# Tracing side-chain replacements in a minibinder for an acetyltransferase

The target is a GCN5-related N-acetyltransferase from Bacteroidota.

Target sequence: MNITIRKGVEADYPAIIELIHQFALYQKTPQSVTNSAEQMKADNNLFQCFVAVDDSNRIIGYAAWFFAYFSWTGKALYLDDLYVVESARGKSIGTRLLQTVIDHARGTNCVKVRWQVSNWNKPAIAFYRKMGALIDDVEMNCHFELRH

Starting minibinder sequence: MSEEEKRWEERAERLLKRLAEIEGLPIEEAREKLLIIAIAEAMQVPGDAFFDALEKALDRIEERKREEQ

This is the structural model for those sequences.
Amino acid sequence: MNITIRKGVEADYPAIIELIHQFALYQKTPQSVTNSAEQMKADNNLFQCFVAVDDSNRIIGYAAWFFAYFSWTGKALYLDDLYVVESARGKSIGTRLLQTVIDHARGTNCVKVRWQVSNWNKPAIAFYRKMGALIDDVEMNCHFELRH
Amino acid sequence: MSEEEKRWEERAERLLKRLAEIEGLPIEEAREKLLIIAIAEAMQVPGDAFFDALEKALDRIEERKREEQ
Repeated sequence: MNITIRKGVEADYPAIIELIHQFALYQKTPQSVTNSAEQMKADNNLFQCFVAVDDSNRIIGYAAWFFAYFSWTGKALYLDDLYVVESARGKSIGTRLLQTVIDHARGTNCVKVRWQVSNWNKPAIAFYRKMGALIDDVEMNCHFELRH
Repeated sequence: MSEEEKRWEERAERLLKRLAEIEGLPIEEAREKLLIIAIAEAMQVPGDAFFDALEKALDRIEERKREEQ
């Protein structure tokens, strides 16, 4: 299988949202997906992604990310989501997608890349800390739904 | 630091040295590569299986390298 990694474009968004739904179903949280391809197109100045495309021009993986600016530390790239279809796993496609994200962060002068890990995943947290990642375990995330 | 946390850090160090040997990389370059592999290949794996998933990912890399030689 010959895989191409490229920047995702608006024409890809219907396929990407389908993969987002697959991921949410795999995580047993399908009701958590409230986004749509239409919304993503309207917000395309914020939504950024790389896609993995197979020989049949099918999207088989994506890495969703965004730039953030933190007043204390400057420009960062936040990895929002990374997913590869089950049939394509074990072929380092996810690693290639994430490498592309990291290269992009460097090429755009980000000072760091941020991601999340669940607080119950103690082995992963120990690993990330040992690799030199800074684990922020003091400040909690707060959410407030805005009415429209 | 708990005894369990020390054991996980020791596993992480062994995997780092292993990847550096597989790839022929300086340890600092291997560190970044291992972090990328772990995020990409093990991030969604339940905690008790996290290191097993990472070891399997390194097994695949090692096998691919042998086939290239």

Every structure and binding outcome here is a computer prediction rather than a measurement.

## Step 1: E32M and G47L

Binder E32, on helix 2, forms a salt bridge with target R106, while binder G47, in a loop, grazes target W120, N121 and P123. With both replaced, the design comes out far behind the start in the prediction and is dropped.

M32 only brushes target R106, L47 only brushes target N121, and binder E41 loses its hydrogen bond to target T95. Giving up a charge pair is a plausible cost, but so is losing a flexible loop glycine.

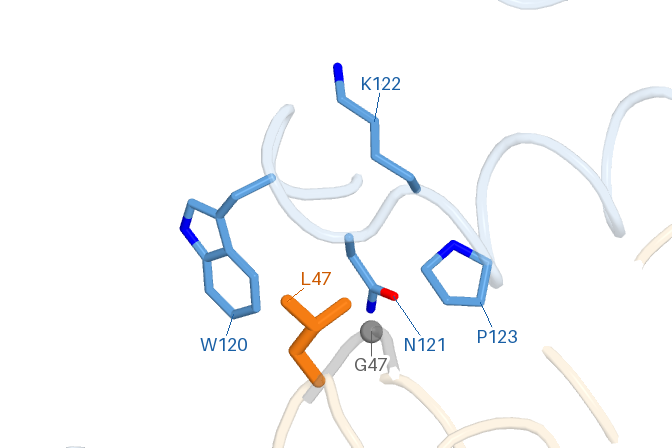
G47L beside target W120, N121, K122 and P123, with the old residue gray, the new one orange and the target's residues blue. In every panel, a dashed line is a polar contact in that particular model; a bond that most other predictions lack is treated as absent in the text.

## Step 2: I36L and A40E

On helix 2, binder I36 rests against target L98, Q99 and I102, and binder A40 against target G94, T95 and L98. The calculation strongly disfavors the pair, so the start remains the running best.

The binder cannot be placed reliably, which leaves no new contacts to read. Both positions face the same target helix, where a reshaped branch or a long charged side chain may spoil the fit.

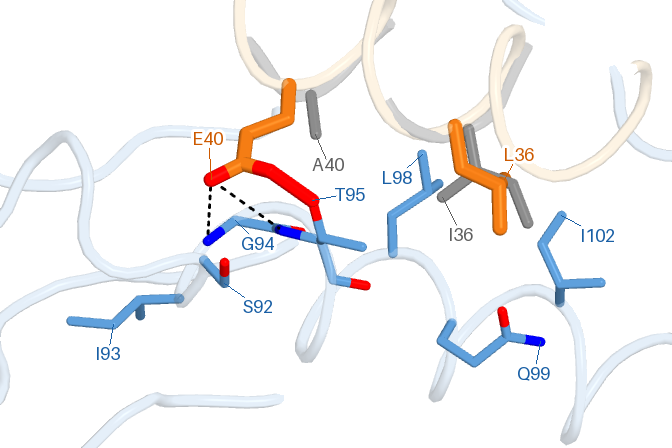
I36L and A40E near target G94, T95, L98, Q99 and I102.

## Step 3: V45A

Binder V45, in the loop after helix 2, makes a backbone hydrogen bond to target N121. The alanine version is predicted to bind more tightly and becomes the running best.

A45 keeps the same bond, so the contacts do not explain the gain. Removing a branched side chain may let the loop settle more easily.

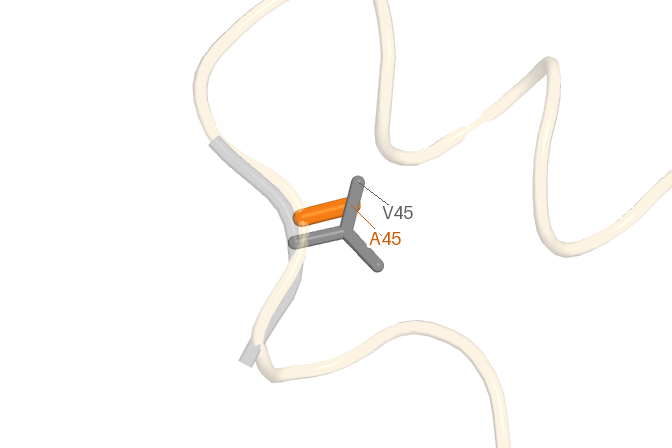
V45A, with no target residue close enough to draw.

## Step 4: L54F

Binder L54, on helix 3, lies against the ring of target F127. With phenylalanine there, the modelled interaction gets much weaker, and leucine stays.

F54 still meets target F127, but binder A40 loses its packing with target T95 and L98, and binder E41 its hydrogen bond to T95. Although other contacts form, the larger ring probably disturbs how helix 2 sits.

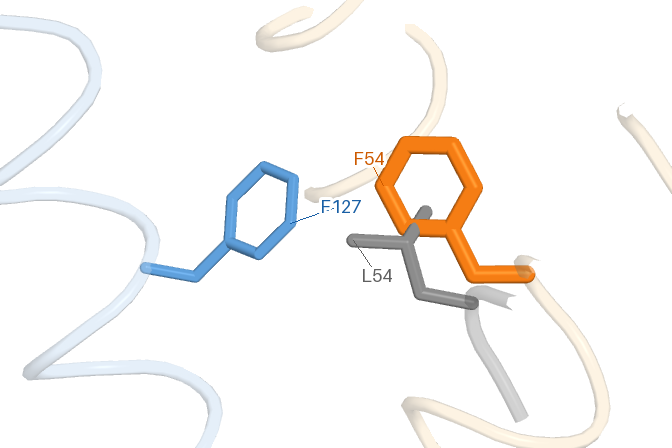
L54F next to target F127.

## Step 5: L54W

Tryptophan now replaces the same binder leucine beside target F127. This design ranks far below the running best and is set aside.

The prediction settles on no dependable arrangement of the complex. Together, the two aromatic replacements suggest that this spot has room for leucine but not for a bulky, rigid ring.

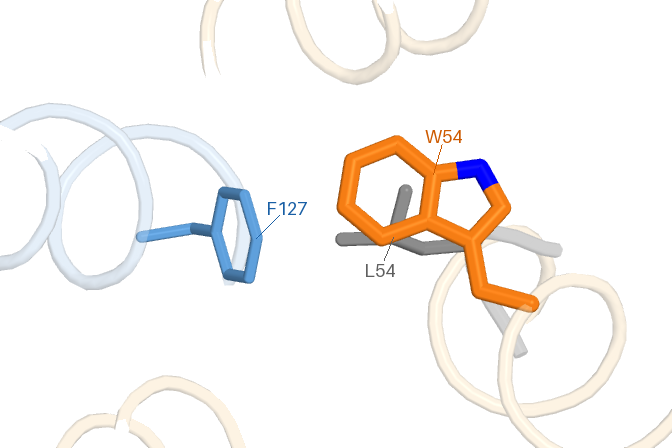
L54W next to target F127.

## Step 6: E32D and A45Y

Binder E32 pairs with target R106, and the backbone of binder A45 bonds to target N121. The double replacement is predicted to bind far more weakly, and neither change is kept.

D32 and Y45 preserve both interactions, yet binder Q44 loses target F23 and Q27, and binder F50 loses target P123. A shorter acid might tug helix 2 out of place, or tyrosine might crowd the loop; this step cannot say which.

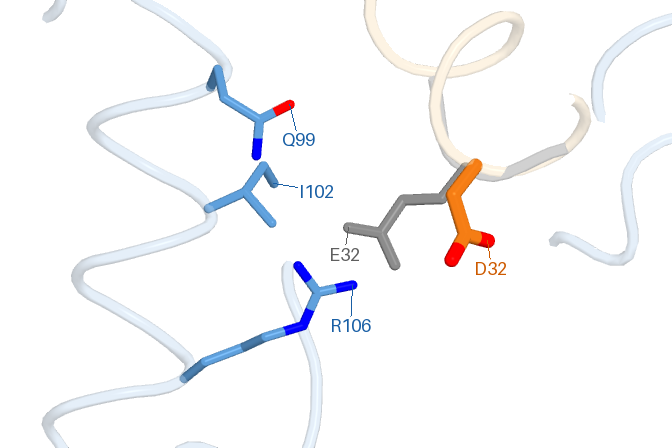
E32D with target Q99, I102 and R106.

## Step 7: A42D

Binder A42, late in helix 2, has no consistent contact with the target. Aspartate comes out ahead in the prediction and joins V45A in the running best.

D42 hydrogen-bonds to target N121, and binder M43 now settles against target L79, D81 and L82. Meanwhile, binder E41 gives up target T95, and binder Q44 gives up target F23 and Q27. A carboxylate is a good hydrogen-bond acceptor, and its new bond, along with the methionine packing, seems to outweigh those losses.

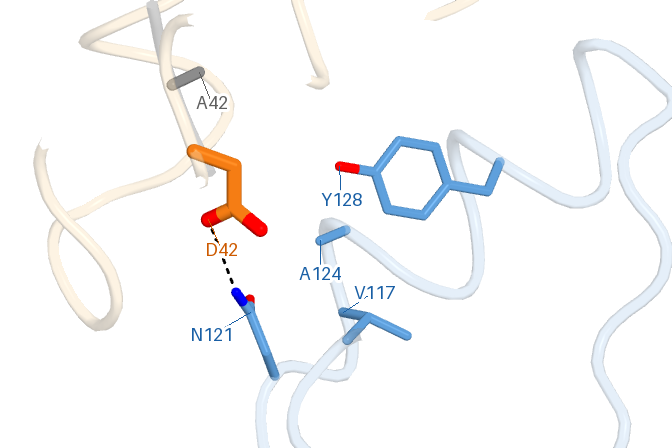
A42D among target V117, N121, A124 and Y128.

## Step 8: A40E

In the running best, binder A40 sits against target G94 and L98. Glutamate, now tried alone, is heavily disfavored by the calculation, so alanine remains.

E40 touches target L82 and G94 and hydrogen-bonds to T95, while binder Q44 loses its hold on target L82. One hydrogen bond probably cannot pay for squeezing a larger, charged group into a snug and largely nonpolar site. The same replacement may have contributed to the result of step 2.

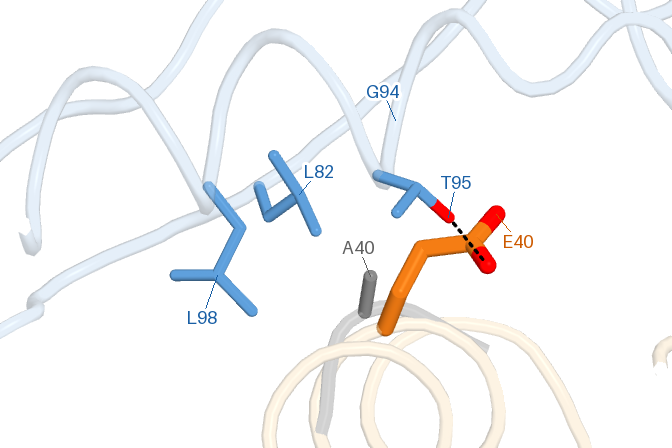
A40E with target L82, G94, T95 and L98.

## Step 9: Q44M

At the end of helix 2, binder Q44 leans on target L82 and V84. Methionine leaves the modelled interaction essentially unchanged and is not adopted.

M44 keeps both neighbors and also reaches target G94. The two side chains are similar in length, so reach may matter more here than polarity.

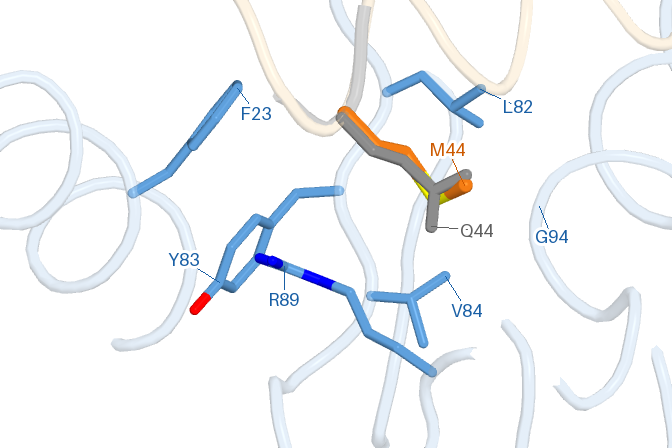
Q44M near target F23, L82, V84, R89 and G94.

## Step 10: I37K and M43T

Along helix 2, binder I37 grazes target T95, while binder M43 nestles against target L79, D81 and L82. The pair ranks lower than the running best and is discarded.

K37 still only skims target T95. T43 makes just glancing contact with target F23, Y26 and L82, and binder Q44 shifts from target L82 toward Y26 and R89. Threonine is probably too short to do the methionine's packing, though a cost from the lysine cannot be excluded.

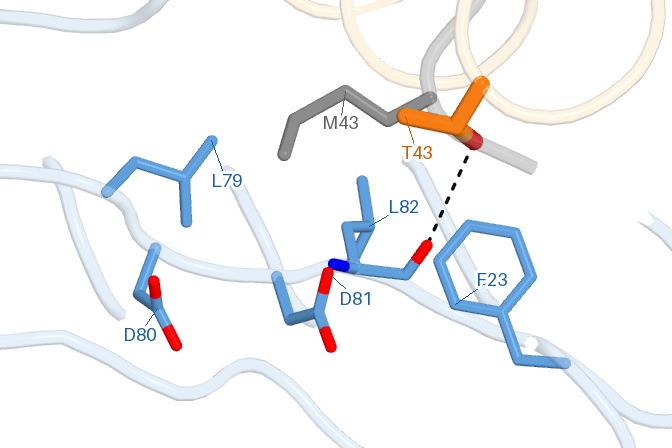
M43T with target F23, L79, D80, D81 and L82.

## Step 11: I37V

Binder I37, in light contact with target T95, is shortened by one carbon. The prediction puts the two designs about level, and isoleucine is retained.

V37 touches target T95 just as lightly. This position appears to lie at the rim of the interface, where a small trim costs little.

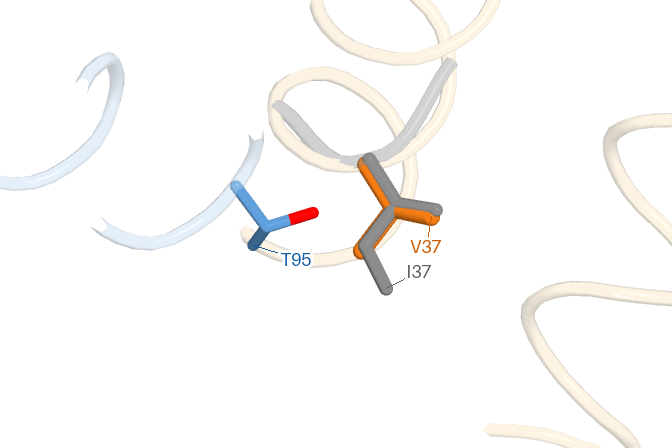
I37V beside target T95.

## Step 12: A40Y and R64Y

Binder A40 contacts target G94 and L98, and binder R64, on helix 3, just reaches target S92. With tyrosine at both, the modelled interaction gets weaker, and the running best stands.

Y40 spreads across target L82, V84, G94 and T95, while Y64 finds no lasting partner. Binder M43 loses its packing with target D81, and binder Q44 trades packing against target L82 for a hydrogen bond to its backbone. As with glutamate, a large residue at binder position 40 may displace its neighbors, although R64Y could share the blame.

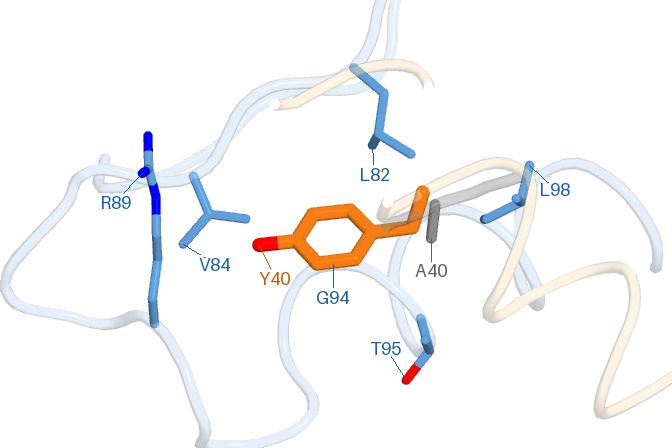
A40Y among target L82, V84, R89, G94, T95 and L98.

## Step 13: R64E

This replacement reverses the charge of binder R64, which lies at the edge of target S92. The design ranks about the same as the running best, so arginine stays.

E64 makes no persistent contact with the target. Such indifference to charge suggests that the position contributes little to predicted binding.

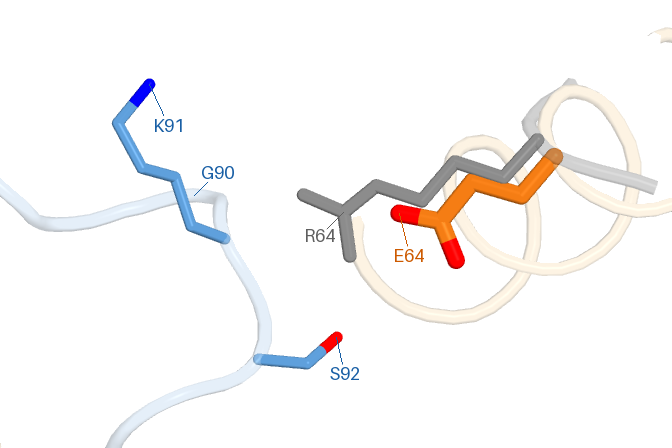
R64E near target G90, K91 and S92.

## Step 14: I39W and F50M

Binder I39, on helix 2, fits against target L98, W115 and Y128, and binder F50, on helix 3, covers target P123, A124 and F127. The combination comes out behind in the prediction and is not carried forward.

W39 keeps the isoleucine's partners and adds target L79, I102 and V113. M50, however, no longer reaches target P123, and binder A40 parts from target L98. Tryptophan may overfill its pocket, or methionine may be a poor substitute for a flat ring. Either way, touching more residues does not guarantee a higher ranking.

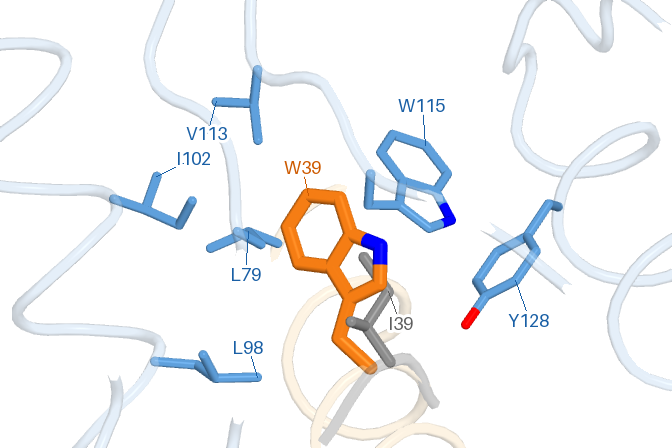
I39W surrounded by target L79, L98, I102, V113, W115 and Y128.

## Step 15: A38G and A45D

Binder A38, within helix 2, touches target F127, while binder A45 in the loop has by now no stable target contact. The calculation favors this pair, and both replacements enter the running best.

G38 only skims target F127 and Y128, and D45 brushes target Y26. The new interactions lie elsewhere: binder E5 and E13, on helix 1, form salt bridges with target R129 and K130 respectively, and binder L34 meets target M131. Glycine usually destabilizes a helix, but removing a methyl group may let the binder sit closer. The added acid could also help, and neither replacement is tested alone.

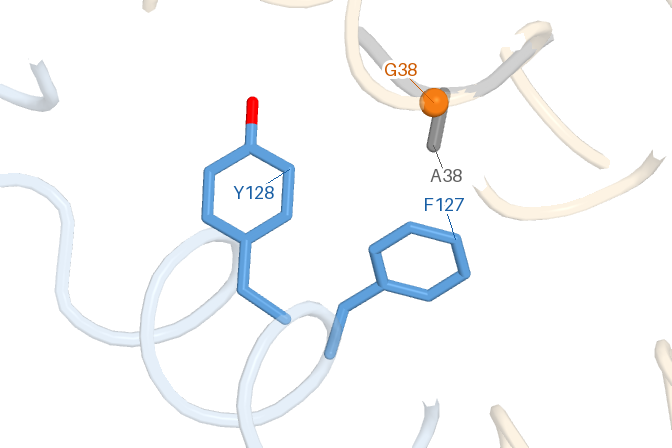
A38G beside target F127 and Y128.

## Step 16: M43K

Binder M43 lies against the target's strand residues L79, D81 and L82. With lysine in its place, the design is predicted to bind much more weakly, and methionine is kept.

The binder shifts on the target, leaving K43 in faint contact with target Q116. Binder E5 loses its salt bridge to target R129, and binder E9 comes away from target K130. Lysine has the length that threonine lacks, but its charge is probably unwelcome between the target's leucines, even with D81 nearby.

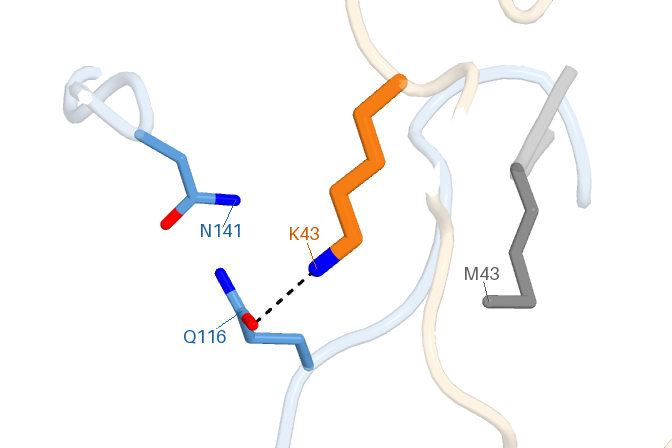
M43K near target Q116 and N141, with the old binder laid onto the new pose.

## Step 17: R31K

Binder R31, on helix 2, hydrogen-bonds to the backbone of target K130 and rests on target M131. Lysine makes little difference to the prediction, and the running best keeps arginine.

K31 holds on to target M131 but loses the hydrogen bond. That bond appears dispensable when a long, positively charged side chain remains.

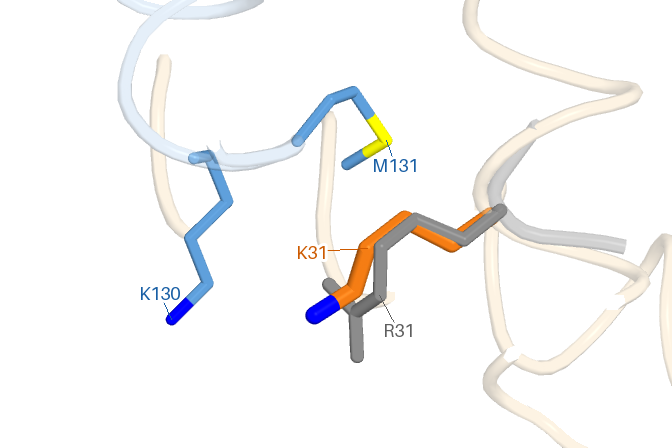
R31K with target K130 and M131.

## The resulting design

The best design overall comes from step 15. It carries A38G, A42D and V45D, the last by way of V45A. It ranks far above the start, and its interface is predicted with confidence.

Final sequence: MSEEEKRWEERAERLLKRLAEIEGLPIEEAREKLLIIGIAEDMQDPGDAFFDALEKALDRIEERKREEQ

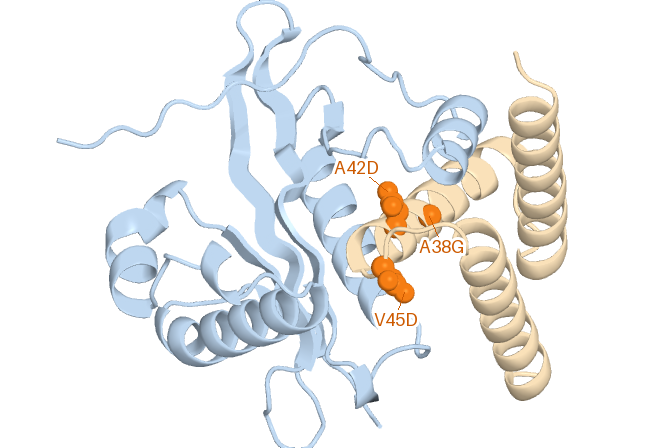
The whole final complex, with the target pale blue, the binder pale orange and the side chains that differ from the start as orange spheres.

## What this target wants from a binder

The predictions favor a closely fitted hydrophobic core. Binder L35, I36 and I39 cover the patch around target L98, I102, W115 and Y128, while binder L34, F50, F51 and L54 gather around target F127. Binder position 43 does best with a long, uncharged side chain, methionine, against target L79 and L82. Several core positions are never varied alone, so their roles are inferred mainly from the modelled contacts.

Around that core, the favored design places acids by polar partners: binder D42 by target N121 and Y128, and binder E5, E13 and E32 opposite target R129, K130 and R106. The calculation prefers a small residue at binder position 40, and favors glycine at 38 with aspartate at 45 as a pair. The binder tolerates R31K, I37V, Q44M and R64E without gaining from them.

The predictions argue against aromatic rings at binder position 54, charge or probably bulk at 40, and a charged or probably a short residue at 43. Both designs that alter binder E32 also fall far behind, though each carries a second replacement. Throughout, the modelled interface favors side chains that fit the available space over larger ones that simply touch more of the target.